# Tuning a minibinder against SarZ

The target is the HTH-type transcriptional regulator SarZ from Lactonifactor: MNSIDLRNEIWDYTRSITGYMGKLFKPIIDDTGLTMIQIRILLELHHTEEQTVGTIGKTIGLASGNASSMCKRLEKDGYIARCRDTLDERVVKLTLTASGIRMVREIEQAVSEKYDPYIQQQPQEELREIRCGMEKLLHLLQCLCELTPEDD

The starting design is a 91-residue minibinder: SREIDDEFFDLLDFFAELKRETFDVLEDDDEDSSERARRRRIENLIEELEDFADDLEEFAYRARRSGRSVEEVAVMAYVVYIMLRRLRRSR

In silico complex, binder last:
């Protein structure tokens, strides 16, 4: 397998996976009144401690100005709190509010209720193989991203 | 430069996501969906697209000064304008 074949396969799978994930989440998130991008921010804040506007923007892949605006809207709606770092006012820390935590938990519960019955019926070895494959792919891509012309 | 190219690809990725979500909400006819929730999602998308339009204008200014073509940015801006018009009519 060469790099062109690997790249093409990754692109094809990524496109398909993204499409199916959207279809799986759509019936659950349509009633929240939030955009998928807003929900991704809340989920990331729930699963990762100590986030800032800067780090959430990089993790989600937002353009430089959009992360701040989206966090302001989520704060206005009561789902997150923004706090400027006292030592560096350019750093804006983010935390979920009680309403934000409740929203994330409701989404996660709805996902589990809808899909866990089928997932629970799958052989555990197949689920482990999927997880292992995804972890190895992520590691390979991270290593490739750390290569630069100057580092070679 | 590499930083401006990376920013352009980030803009493309974000544009694709906004377009997909806009298309989804405009075609959403789910009877189980609250009309209030759909209207709120539309309002949030309008604000996200307005912010993105500002980002496109700022990028285009910097790209033009660096001698880059801005044709793809102009196409994105036009599509954002069309999406905003459709969302505003749907709220």

The site spans the target's Lys26 to Gln38 and Gly61 to Tyr79, plus Asp151, mixing helices with loops and charged side chains with nonpolar ones. Every structure here is a prediction, and every verdict on binding comes from scoring those predictions rather than from measurement.

Residues belong to the binder unless marked as the target's. The starting design has no reliably predicted placement on the target, so its contacts are unknown.

## 1. Arg40→Glu

What does reversing a charge in the binder's second helix do?

Predicted binding is weaker, and the starting design stays. The variant has no reliable placement either, so contacts cannot explain the drop.

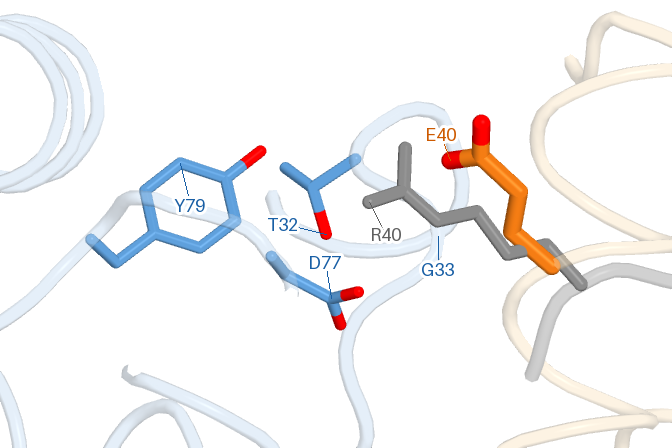
Arg40→Glu with target Gly33, Asp77 and Tyr79; in close-ups the old side chain is gray, the new one orange and target residues blue. Throughout, dashed lines are the polar contacts of just the one model drawn; a bond that most other predictions lack is treated as absent in the text.

## 2. Glu47→Phe

How does an aromatic ring compare with an acid farther along that helix?

The score is about level, and the mutation is not kept. The binder's placement remains uncertain, leaving no contacts to interpret.

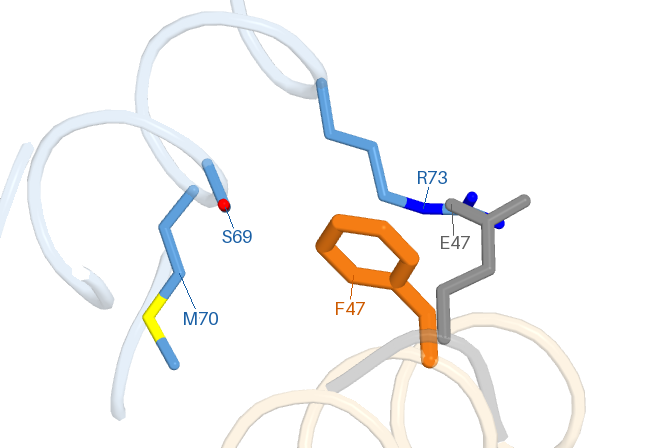
Glu47→Phe with target Ser69, Met70 and Arg73.

## 3. Ala37→Lys and Asn44→Gln

What happens when two side chains in the second helix grow, one gaining a positive charge?

This variant is expected to be a weaker binder and is dropped. With no dependable model of the complex, neither mutation can be singled out.

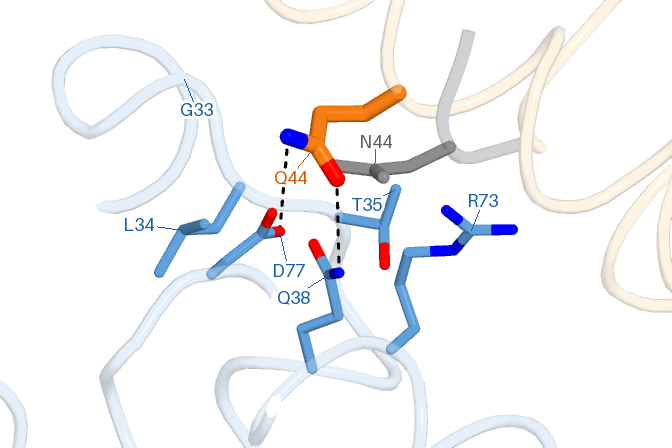
Asn44→Gln with target Gly33, Thr35 and Gln38.

## 4. Glu17→Gln and Asn44→Leu

What follows from neutralizing an acid in the first helix while making position 44 nonpolar?

The pair is inferior by the score, so the starting design stands. Placement is again unresolved, and the cause is unknown.

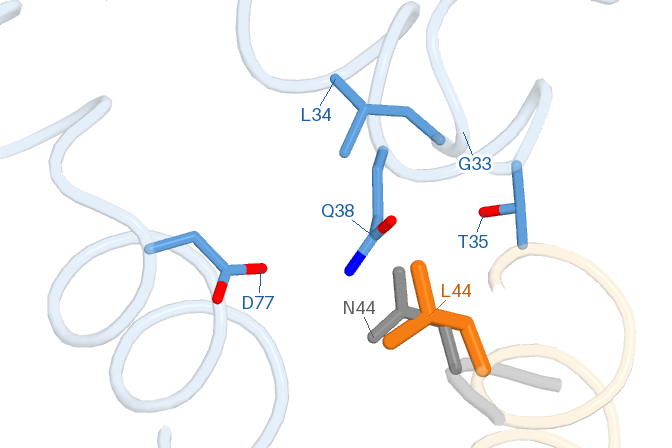
Asn44→Leu with target Gly33, Thr35 and Gln38.

## 5. Ala37→Gly

How does the second helix respond to losing a methyl group?

Predicted binding weakens, and alanine stays. There are no trustworthy contacts to consult, though glycine's tendency to loosen helices may contribute.

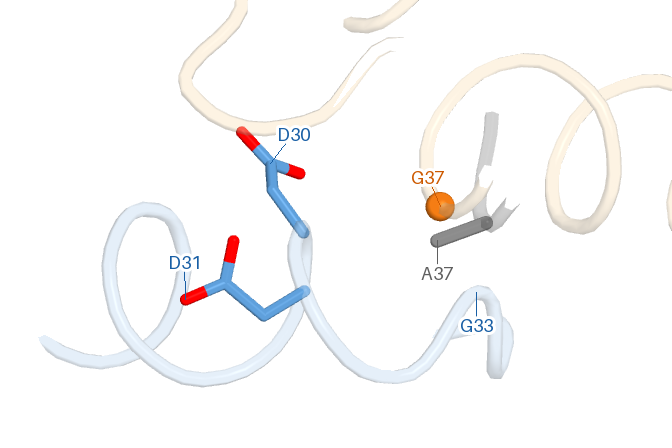
Ala37→Gly with target Asp30, Asp31 and Gly33.

## 6. Asp55→Asn and Glu58→Asp

What comes of neutralizing one acid in the second helix and shortening another?

The variant is superior by the score and becomes the best design so far, now with a credible placement. Asn55 rests against target Asn66 and hydrogen-bonds to it, while Asp58 makes no lasting contact. An amide can both donate and accept hydrogen bonds, which may suit this neutral partner, but the two mutations are not tested separately.

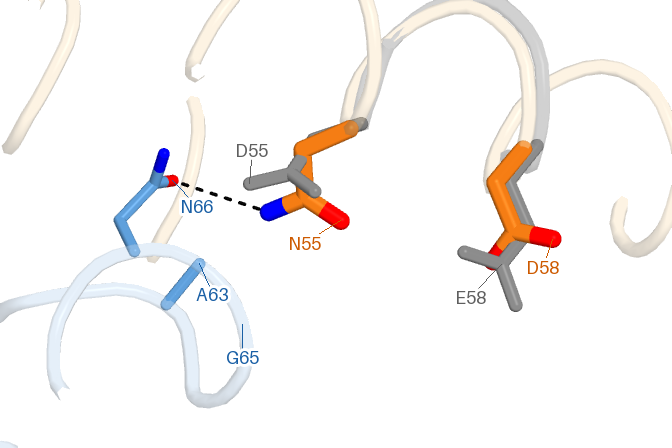
Asp55→Asn and Glu58→Asp with target Ala63, Gly65 and Asn66.

## 7. Asp10→Leu and Ser33→Val

Asp10, in the first helix, only grazes target Gly61, and Ser33, in a loop, lies against target Asp30. What if both become nonpolar?

Predicted binding is much stronger, and both mutations are carried forward. Leu10 settles against target Gly61, Leu62 and Ala63, while Val33 keeps the contact with target Asp30. Elsewhere, Asn55 gains contact with target Gly65, and Leu18 leaves target Ile37. Covering a nonpolar loop with leucine instead of a charge is a plausible explanation, although valine may share the credit.

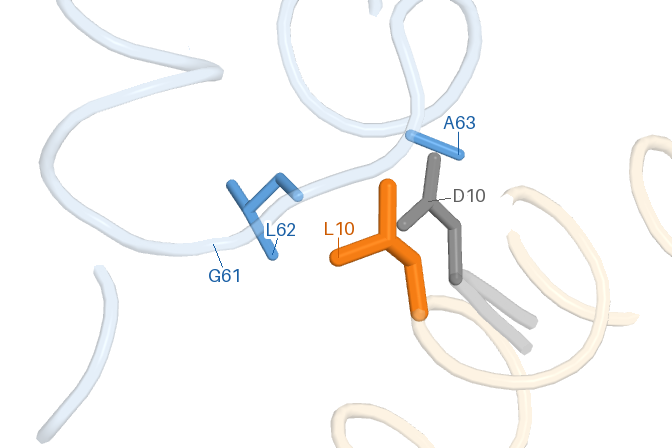
Asp10→Leu with target Gly61, Leu62 and Ala63.

## 8. Arg68→Tyr

Arg68 sits in a binder loop with no persistent target contact. How does tyrosine fare there?

Predicted binding is essentially unchanged, and arginine stays. Tyr68 also remains clear of the target, which probably explains the indifference. Asn55 picks up a hydrogen bond to the backbone of target Gly65 without evident benefit.

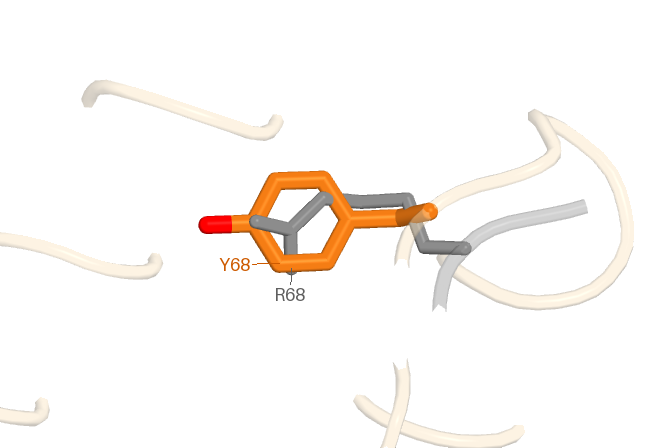
Arg68→Tyr, with no target residue near enough to draw.

## 9. Arg40→Asn

Arg40 now lies against target Gly33 and forms a salt bridge with target Asp77. What does a short, neutral amide do in its place?

The variant is expected to be a weaker binder and is set aside. Asn40 still touches target Gly33, but the salt bridge is gone, and a new hydrogen bond from Ser34's backbone to target Asp31 does not make up the difference. Arginine's reach and charge seem to suit this spot, which would also fit the earlier result with glutamate.

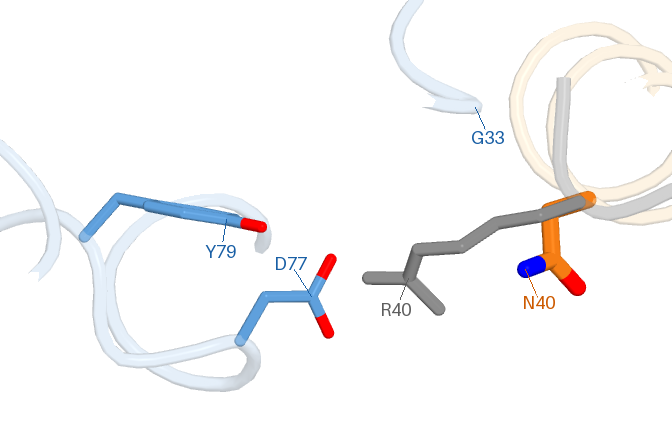
Arg40→Asn with target Gly33, Asp77 and Tyr79.

## 10. Arg41→Lys

Arg41, in the second helix, forms a salt bridge with target Asp30 and sits close to the like charge of target Lys26. It also rests on target Gly33, with a hydrogen bond between their backbones. Does the choice of basic residue matter?

By the score, lysine is superior, and this becomes the best design so far. Lys41 keeps the interactions with target Asp30 and Gly33 without crowding target Lys26, so reduced repulsion is a likely reason. Arg40 also shifts, trading its salt bridge with target Asp77 for a hydrogen bond to target Tyr79.

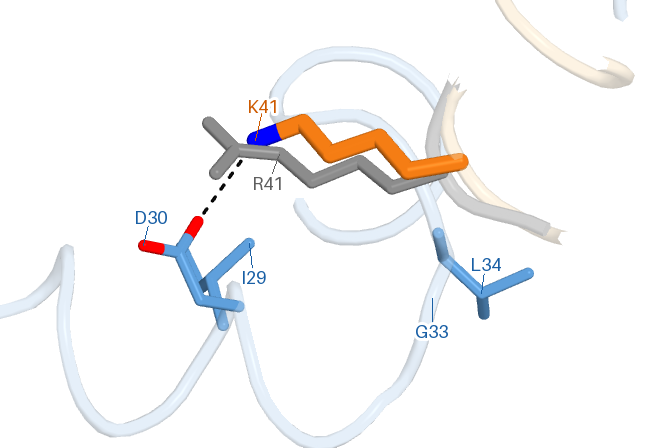
Arg41→Lys with target Asp30, Gly33 and Leu34.

## 11. Arg2→Gln and Leu45→Gln

Arg2, at the start of the first helix, forms a salt bridge with target Asp151. Leu45, in the second, presses on target Thr35. What is the effect of glutamine at both?

Predicted binding is far weaker, and the pair is rejected. The binder no longer has a reliable placement. Removing the charge pair or the nonpolar contact could be responsible, and this variant cannot distinguish them.

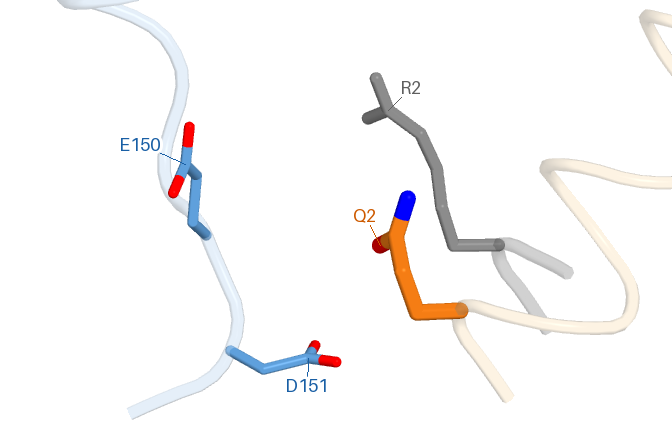
Arg2→Gln with target Glu150 and Asp151.

## 12. Glu7→Met and Leu11→Gln

In the first helix, Glu7 brushes target Ala63, and Leu11 lightly touches target Ala63 and Asn66. What if the first becomes nonpolar and the second polar?

The score hardly moves, and neither mutation is kept. Met7 makes no stable contact. Gln11 hydrogen-bonds to target Asn66, while Asn55 stops resting against that residue. The gain and loss may cancel, or these edge positions may simply matter little.

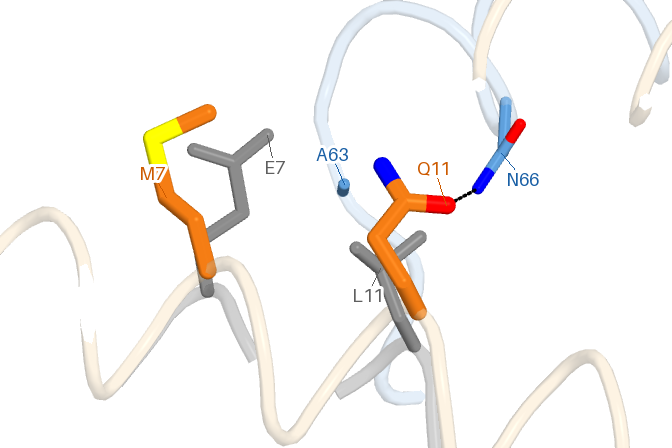
Leu11→Gln and Glu7→Met with target Ala63 and Asn66.

## 13. Phe14→Thr and Glu48→Ile

Phe14, in the first helix, nestles against target Ile37, Leu62, Asn66 and Met70. Glu48, in the second, hydrogen-bonds to target Thr35 and lies against it and target Met70. How do two β-branched replacements compare?

This variant is expected to be a much weaker binder and is discarded. Thr14 only skims target Leu62, Ala63 and Asn66. Ile48 keeps the contact with target Met70 but loses target Thr35. New salt bridges, from Glu17 to target Arg40 and from the binder's own Arg40 to target Asp77, do not compensate. Uncovering the nonpolar patch and losing the hydrogen bond are both plausible causes.

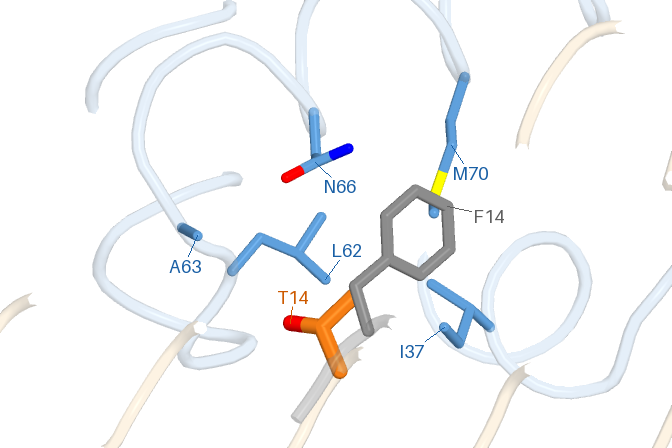
Phe14→Thr with target Ile37, Leu62, Asn66 and Met70.

## 14. Leu10→Phe and Arg40→His

Leu10 touches target Gly61 and Ala63, while Arg40 rests on target Gly33 and hydrogen-bonds to target Tyr79. What do rings at both positions do?

The result is far inferior by the score, and the best design so far is unchanged. Phe10 retains target Gly61 but loses target Ala63. His40 stays on target Gly33 and hydrogen-bonds to target Asp77 instead. Other contacts shift too, with Asp51 leaving target Ser69 and Asn55 leaving target Gly65. The bulkier ring at position 10 may fit poorly, and histidine lacks arginine's reach and dependable charge, but their shares are unknown.

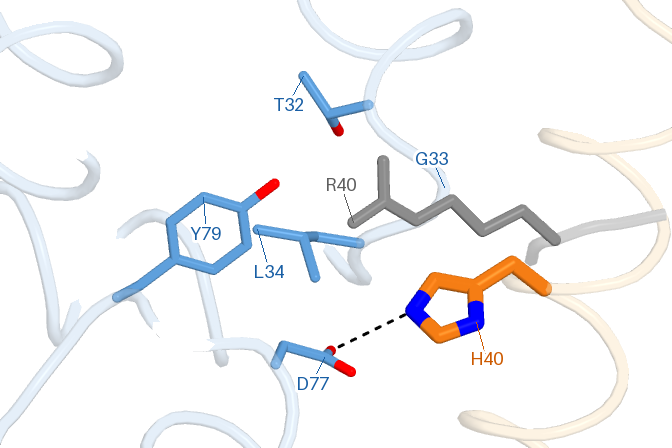
Arg40→His with target Gly33, Asp77 and Tyr79.

## 15. Glu17→Arg and Asp51→Thr

Glu17 lies against target Ile37. Asp51, in the second helix, touches target Ser69 and forms a salt bridge with target Arg73. What happens when one acid turns basic and the other neutral?

Predicted binding becomes much weaker, so both acids stay. Arg17 moves to target Ile60 and hydrogen-bonds to its backbone. Thr51 hydrogen-bonds to target Ser69 but cannot form the salt bridge, and Asn55 no longer rests against target Gly65 and Asn66. The lost charge pair may matter, though the change at position 17 could too.

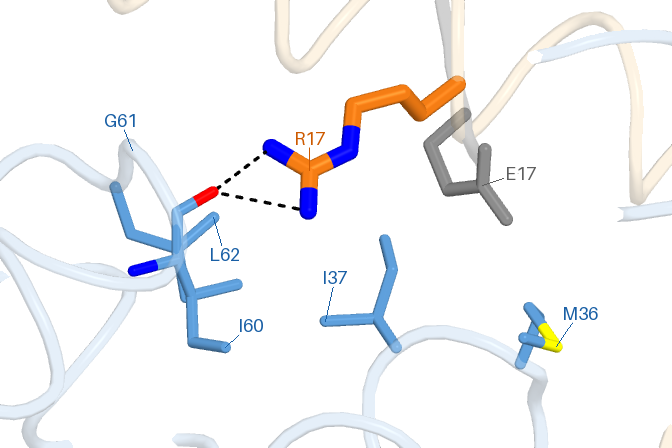
Glu17→Arg with target Ile37, Ile60 and Gly61.

## The resulting design

Variant 10 is the best overall, carrying Asp10→Leu, Ser33→Val, Arg41→Lys, Asp55→Asn and Glu58→Asp. It is expected to be a much stronger binder than the starting design, and its interface is confidently predicted.

Its sequence is: SREIDDEFFLLLDFFAELKRETFDVLEDDDEDVSERARRRKIENLIEELEDFADNLEDFAYRARRSGRSVEEVAVMAYVVYIMLRRLRRSR

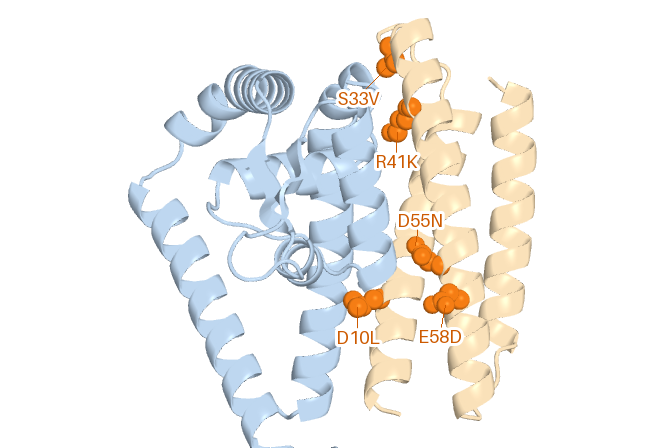
The final complex, with the target pale blue, the binder pale orange and side chains that differ from the start as orange spheres.

## What this target wants

The predictions favor nonpolar side chains on the binder's first helix: leucine at 10 against target Gly61 and Ala63, and phenylalanine at 14 over target Ile37, Leu62 and Met70.

Along the second helix, they favor a long basic residue at 40, near target Asp77 and Tyr79, and lysine at 41, paired with target Asp30. Leu45 and Glu48 meet target Thr35, Asp51 pairs with target Arg73, and the amide of Asn55 engages target Gly65 and Asn66. Glu47 also pairs with target Arg73, and Arg2 with target Asp151.

Single mutations support the choices at 40 and 41. The other preferences rest on modelled contacts and paired mutations, so they are less certain.

The predictions argue against short or acidic residues at 40, glycine at 37, and crowding target Lys26 with positive charge. They also discourage combinations that shrink Phe14, enlarge Leu10 or remove the charges at 2, 48 or 51.